# Minibinder design against a Streptomyces SH3 domain-containing protein

The target was an SH3 domain-containing protein from Streptomyces.

Target sequence: MNRVVRLFTAGAALALAAAVQMAPTATAAETAACGVSAPDRDTRSYGQYFTQDVYLRNGPGWECDIIGQATTANNVDYHCTTGGFTYLRTASTKYGWVYNGYLVNGGTNVQC

Starting binder sequence: SLSKEELDRRLVERMRRRLNEFRRNPAAVGGSTARGRRAARAAARRGRTAADDDALVDALDDELEEVNAELKSQ

Predicted structure:
């Protein structure tokens, strides 16, 4: 008589759990988008700096191509952040993504 | 193999060392370009500015293809 209990618990709960499990990470931004720019959402003008010399990248990830270089002497205008990187423009008109750990104030808090 | 973050740290440190060599000794310019040597001498006269640093990194731009090749080989 106890065999019926196993069928009951398996049928109803699994359908809902499976639906929840299928939605998790297909949208995971693990698809690093290299070769991208981002909008200037941080309304501050120039006045930010790098805390060390840096490479600028073409996307918000360590895997993205290095497209330029900048130094602690550069003045910087932060645009927005995603993936732990900030998109920014230097006063010498270089654009690129830089790891937040190399940025004054840890980059911008404005999400892309 | 190295993580991408650790590889970045190594590449950045190499770049920083090359820039510091230019700042300390303009005559010992890596890359051997007249433009790079002129920029290093100008930086030494005026002190360090963003424009001087931008000119110095021009001597390193030719190396970015090699840097990216190393990044992708990991």
């Amino acid at each position: 008589m106890n065999r019926v209990v196993r069928l009951f618990t398996a049928g109803a709960a699994l359908a809902l759990a499976a639906a929840v499990q299928m939605a998790p990470t297909a949208t995971a931004a693990e698809t690093a988008a290299c070769g991208v720019s981002a909008p200037d959402r941080d309304t501050r003008s120039y006045g930010q700096y790098f805390t060390q010399d840096v490479y600028l990248r073409n996307g918000p990830g360590w895997e993205c191509d290095i497209i330029g270089q900048a130094t602690t002497a550069n003045n910087v205008d932060y645009h927005c952040t995603t993936g732990g990187f900030t998109y920014l423009r230097t006063a010498s008109t270089k654009y690129g993504w830089v790891y937040n750990g190399y940025l004054v104030n840890g980059g911008t808090n404005v999400q892309c | 193999s190295l993580s991408k973050e650790e590889l970045d740290r190594r590449l950045v440190e190499r770049m920083r060392r090359r820039l510091n060599e230019f700042r300390r000794n303009p005559a010992a310019v890596g890359g051997s370009t007249a433009r790079g040597r002129r920029a290093a001498r100008a930086a030494a006269r005026r002190g360090r500015t963003a424009a001087d640093d931008d000119a110095l990194v021009d001597a390193l731009d030719d190396e970015l293809e090699e840097v990216n090749a190393e990044l992708k080989s990991q």

All structures and binding outcomes here are computed predictions, with no affinity measurements behind them.

## Helix 1 and the target's aromatic residues

The first variant carried R9→Q in binder helix 1, and predicted affinity increased. The arginine had only grazed target Y102, whereas the glutamine packed against that ring and hydrogen-bonded to both Y102 and target Q52. A shorter, neutral amide probably suited these uncharged polar partners better. Binder N68 stopped packing on target D65, but the variant became the template.

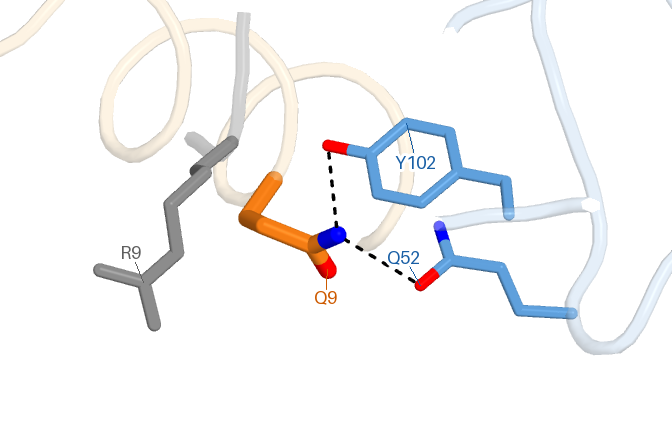
R9→Q near target Q52 and Y102, with the old side chain in gray, the new one in orange and target residues in blue. The close-ups each come from a single predicted structure, whose polar contacts are dashed; the discussion ignores those that don't recur across predictions.

With M15→P in helix 1 and A50→D in helix 3, predicted affinity fell sharply. Binder M15 had lain against target D53, V54, Y55 and Q69, and binder A50 against target A73. The variant could not be placed reliably on the target, so its contacts were unknown. Proline within a helix disrupts backbone hydrogen bonding and is a plausible culprit, though the new charge at position 50 may also have mattered. The template was retained.

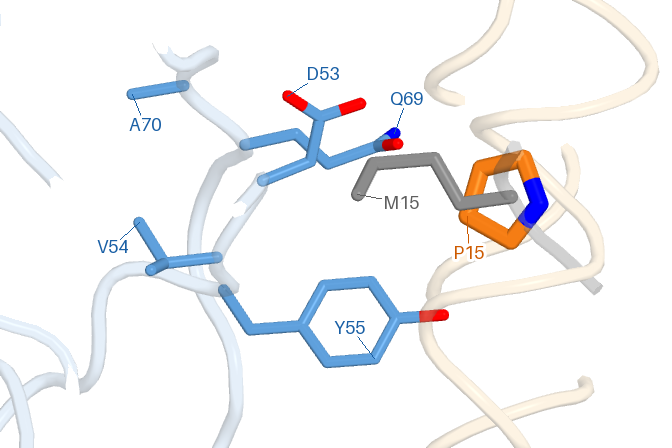
M15→P with target D53, V54, Y55, Q69 and A70.

The helix 1 pair K4→P and V12→L was expected to help. Proline packed on target W62 as the lysine had, and it is generally easier to accommodate near the start of a helix than in the middle. Binder V12 had packed only on target Y55, while the longer leucine also reached V54. That added hydrophobic contact could explain the gain, although the replacements were not tested separately. Binder M15 lost its contact with V54, and binder R48 its bonds to target D53 and T72. Both replacements entered the template.

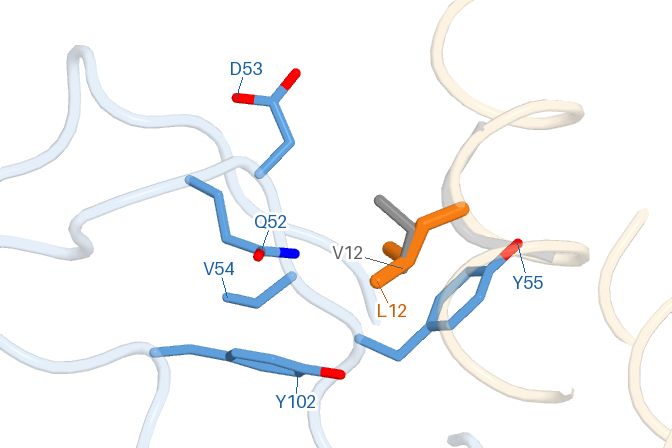
V12→L with target Q52, D53, V54, Y55 and Y102.

Combining Q9→A with L11→I, also in helix 1, was expected to hurt badly. Alanine gave up the glutamine's hydrogen bonds to target Q52 and Y102 and made no lasting contact of its own. Isoleucine kept the leucine's packing and backbone hydrogen bond to target Y55. The missing amide was the more visible cause, but isoleucine's branching close to the backbone may have contributed, and binder D61 also lost its hydrogen bond to target Q69. Neither replacement was kept.

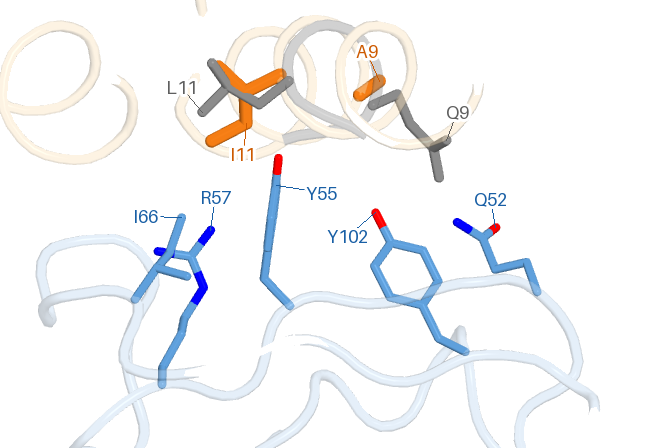
L11→I and Q9→A with target Q52, Y55, R57, I66 and Y102.

The next variant paired D8→F in helix 1 with L60→I in helix 3, and predicted affinity decreased steeply. Binder D8 had formed a salt bridge with target R57, hydrogen-bonded to Y102 and packed on W62, while binder L60 had rested on target Q69. No dependable bound arrangement emerged for the variant. Phenylalanine can supply neither of the aspartate's polar interactions, which makes it the likelier cause, though this was not isolated. The template stayed unchanged.

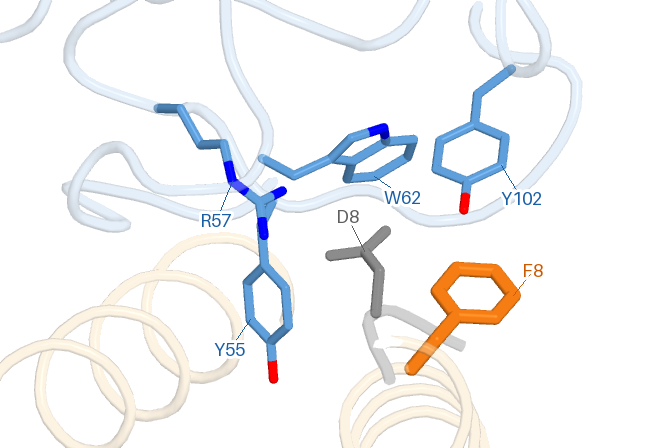
D8→F with target Y55, R57, W62 and Y102, the variant superimposed on the earlier design's pose.

Introducing M15→F and R16→Y together in helix 1 left predicted affinity about level. The phenylalanine kept the methionine's contacts with target D53, Y55 and Q69 and added A70. The tyrosine, like the arginine before it, only brushed target D53. Elsewhere, binder Q9 stopped packing on target Y102 and binder L60 on Q69, which may have offset the ring's wider reach. The pair was not adopted.

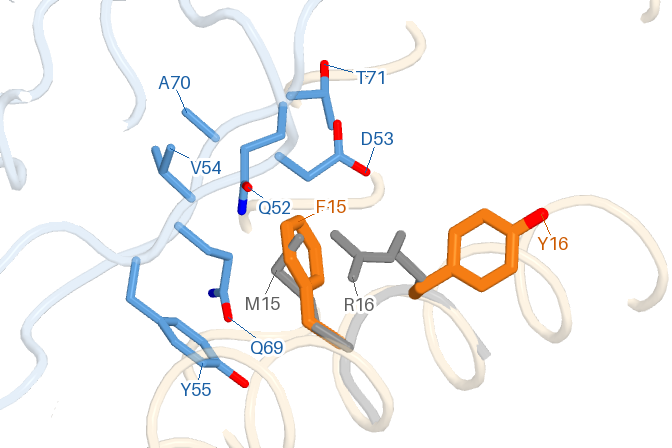
M15→F and R16→Y with target Q52, D53, V54, Y55, Q69, A70 and T71.

## Polar contacts and neighboring side chains on helices 1 and 3

L12→I in helix 1, together with D53→Y in binder helix 3, lowered predicted affinity. The isoleucine kept target V54 and Y55 and also touched target D53 and Y102. Binder D53, however, had hydrogen-bonded to and packed on target T71, which the tyrosine scarcely reached, and binder D54 lost its hydrogen bond to target N74. The wider contacts at position 12 seemingly did not make up for these losses, or the isoleucine itself fitted less well. The variant was dropped.

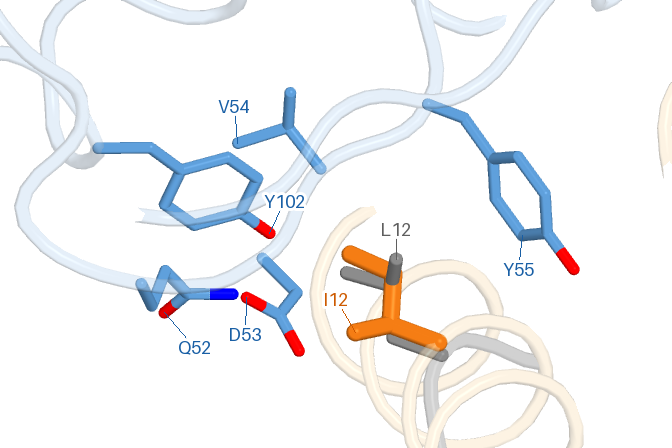
L12→I with target Q52, D53, V54, Y55 and Y102.

A variant with L11→K in helix 1 and D54→N in helix 3 showed a large decrease in predicted affinity. Lysine preserved the packing and backbone hydrogen bond to target Y55, but put a charge where a hydrophobic side chain had been. Binder D54 had hydrogen-bonded to target N74 and S92, whereas the asparagine only skimmed T71 and N74, and binder D53 came away from T71. Either replacement could have been responsible. Despite a new salt bridge from binder D61 to target K94, the template was retained.

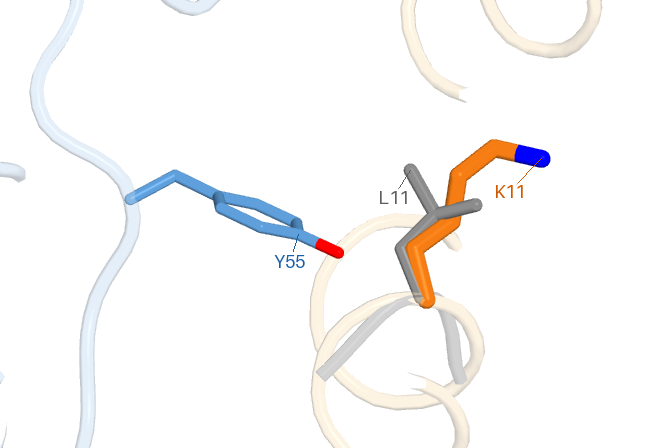
L11→K with target Y55, the old binder superimposed on the new pose.

In helix 3, D58→W and D61→K were together expected to hurt severely. Binder D58 had formed a salt bridge with target K94, and binder D61 a hydrogen bond with Q69. Neither new side chain made a persistent contact with the target. Removing both negative charges and adding a positive one near K94 probably made the surfaces less complementary, so both aspartates stayed.

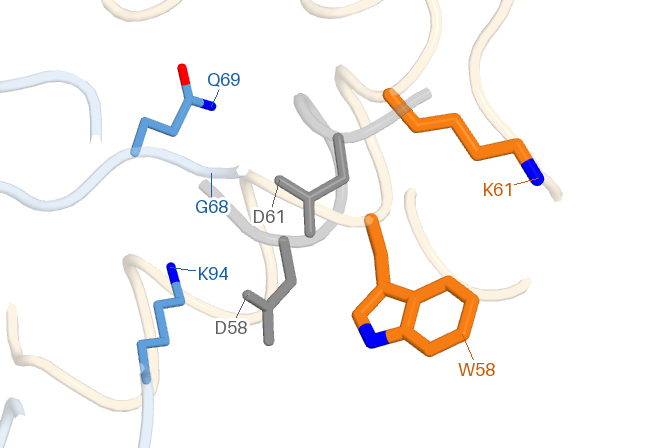
D61→K and D58→W with target G68, Q69 and K94.

On its own, D8→S in helix 1 decreased predicted affinity. Serine still packed on target W62 and gained a hydrogen bond to its backbone. However, the salt bridge to target R57 became a neutral hydrogen bond, and the bond to Y102 disappeared. Neighboring binder Q9 also lost its hydrogen bond to target Q52 and its packing on Y102. A new salt bridge from binder R23 to target D53 did not compensate, suggesting that this site needed the carboxylate's charge and reach. D8 was kept.

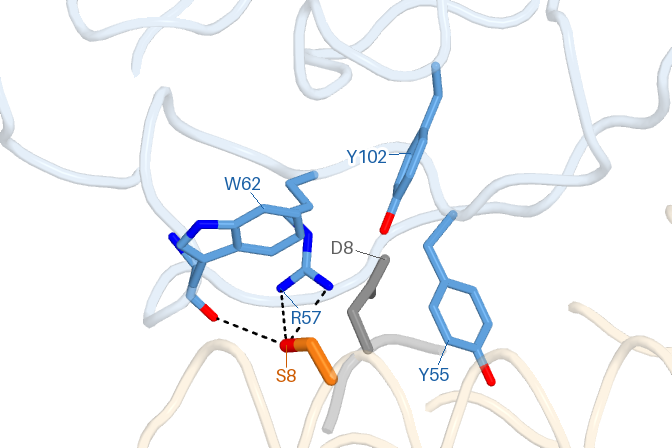
D8→S with target Y55, R57, W62 and Y102.

## The target strands around Y55 and Q69, and the binder's periphery

The helix 1 combination of L12→T and M15→F was expected to hurt. Threonine lost the leucine's packing on target V54 and Y55 and touched only target D53. The phenylalanine here made just the methionine's contacts, with target D53, Y55 and Q69. Because M15→F had appeared earlier without a net penalty, the smaller, more polar residue at position 12 was the likelier cause. The template remained as it was.

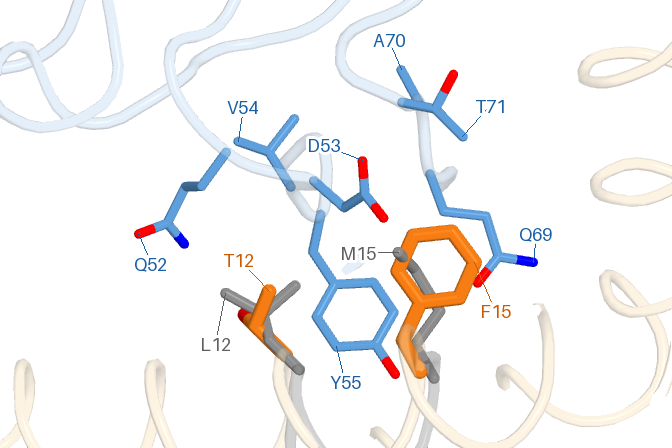
M15→F and L12→T with target Q52, D53, V54, Y55, Q69, A70 and T71.

When L12→N in helix 1 was paired with L64→F in helix 3, predicted affinity dropped greatly. Asparagine held on to target Y55 but lost V54, again consistent with a preference for a hydrophobic residue there. Binder L64 had packed on target I67 and Q69, and the phenylalanine added I66 and G68. Its bulk may have disturbed the nearby fit, since binder D61 lost its hydrogen bond to Q69 and binder K72 its bond to the backbone of target E63. Both leucines were retained.

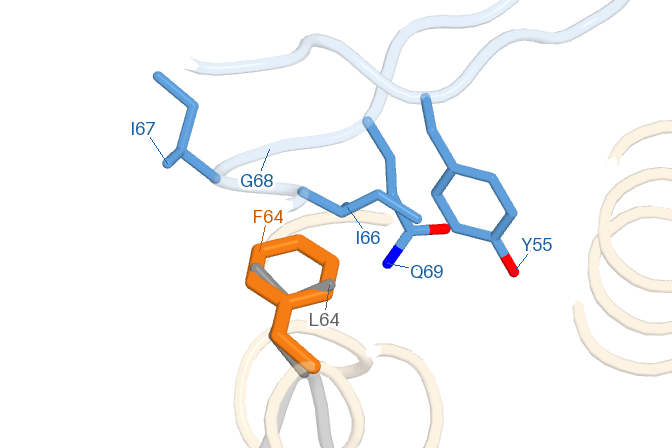
L64→F with target Y55, I66, I67, G68 and Q69.

M15→F in helix 1, this time with A44→R in helix 2, increased predicted affinity. The ring covered target D53, Y55 and Q69, as methionine had, and extended to A70 and T71. Position 44 made no stable target contact as either alanine or arginine. Broader packing by F15 was a reasonable explanation, but it was never tested alone, and an indirect effect of R44 remained possible. Although binder D53 lost its hold on target T71 and binder A50 left A73, this variant became the template.

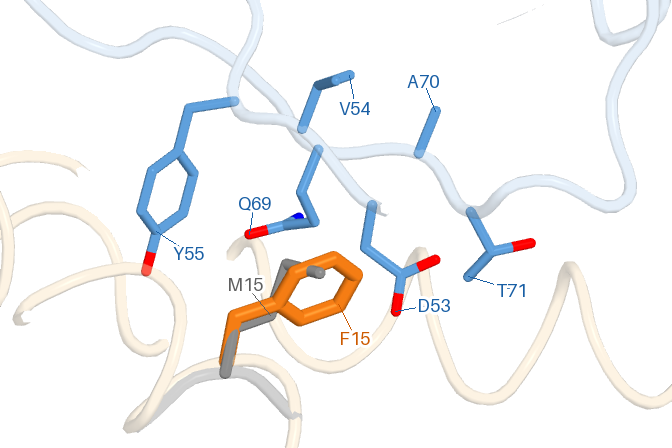
M15→F with target D53, V54, Y55, Q69, A70 and T71.

R46→G, in a binder loop, made essentially no difference to predicted affinity. Neither residue engaged the target consistently. Binder D53 regained its hydrogen bond to target T71 with no evident benefit, suggesting that this bond mattered little in this template. The replacement was not carried forward.

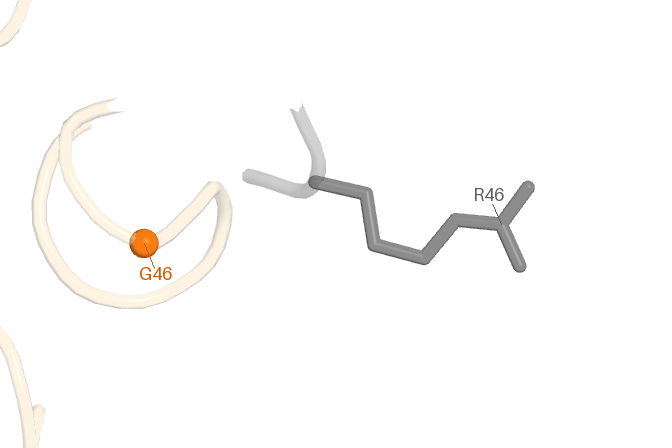
R46→G, the old binder superimposed on the new pose, with no target residue close enough to be drawn.

The single replacement F15→D in helix 1 was expected to hurt greatly. The ring's packing across target D53, Y55, Q69, A70 and T71 gave way to a hydrogen bond with Y55. Aspartate probably left much of this patch uncovered, and may also have been repelled by target D53. New contacts elsewhere, including a hydrogen bond from binder E5 to target Y99, did not make up the loss. F15 stayed in the template.

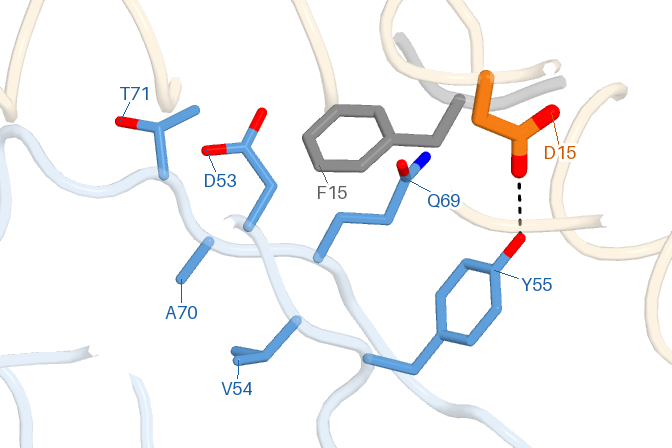
F15→D with target D53, V54, Y55, Q69, A70 and T71.

With R16→Q in helix 1 and L64→R in helix 3, predicted affinity decreased sharply. Binder R16 had only grazed target Q52 and D53, while the glutamine packed on and hydrogen-bonded to target D53. Arginine at position 64 kept the leucine's contact with target I67, added I66 and hydrogen-bonded to the I67 backbone. These local gains did not explain the outcome. Binder F15, however, lost its packing on target D53, Y55 and A70, so one or both replacements may have shifted the binder out of its closer fit. The variant was set aside.

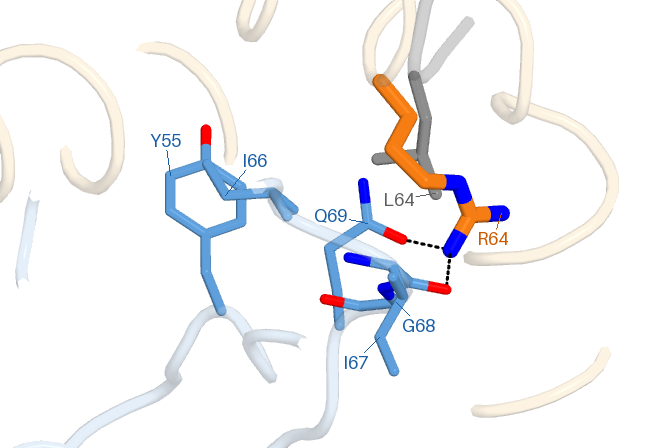
L64→R with target Y55, I66, I67, G68 and Q69.

## What the predictions favor at this interface

The best design overall was the template that combined K4→P, R9→Q, V12→L, M15→F and A44→R. Its predicted affinity was far higher than that of the starting binder, and its interface was modelled with confidence.

Final binder sequence: SLSPEELDQRLLERFRRRLNEFRRNPAAVGGSTARGRRAARAARRRGRTAADDDALVDALDDELEEVNAELKSQ

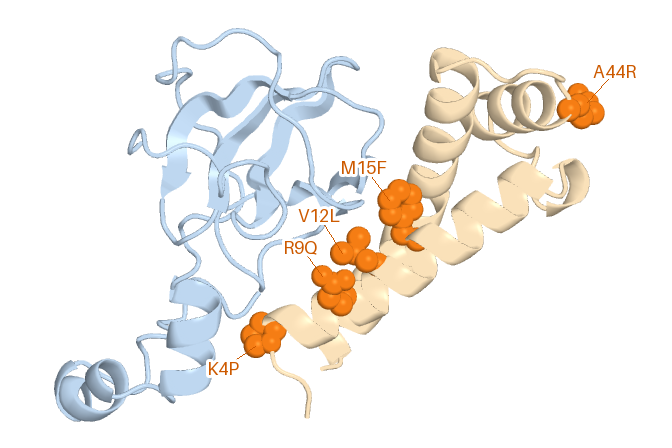
The whole final complex, with the target in pale blue, the binder in pale orange and side chains that differ from the start as orange spheres.

On binder helix 1, the predictions favored a hydrophobic face around target Y55, made of leucines at positions 11 and 12 and a large nonpolar residue at 15. L12 also covered target V54, and F15 reached Q69, A70 and T71. Beside this face, they favored aspartate at 8, paired with target R57, and glutamine at 9, hydrogen-bonded to target Q52 and Y102. Binder P4, E5 and D8 lay against target W62.

On helix 3, they favored keeping D58 opposite target K94, D61 at target Q69 and leucine at 64 against target I67, though this evidence came from paired replacements. Binder V57, V67, N68, L71 and K72 completed the contact with target Q69, Y55, I66 and D65, but were never varied.

The clearest things to avoid were a small acidic residue at binder position 15 and loss of the carboxylate at 8. Paired replacements also argued against proline at 15, alanine at 9, polar residues at 11 or 12, removal of the helix 3 aspartates and bulkier side chains at 64. Extra contacts at one position often came with no gain in predicted affinity when established contacts were lost elsewhere.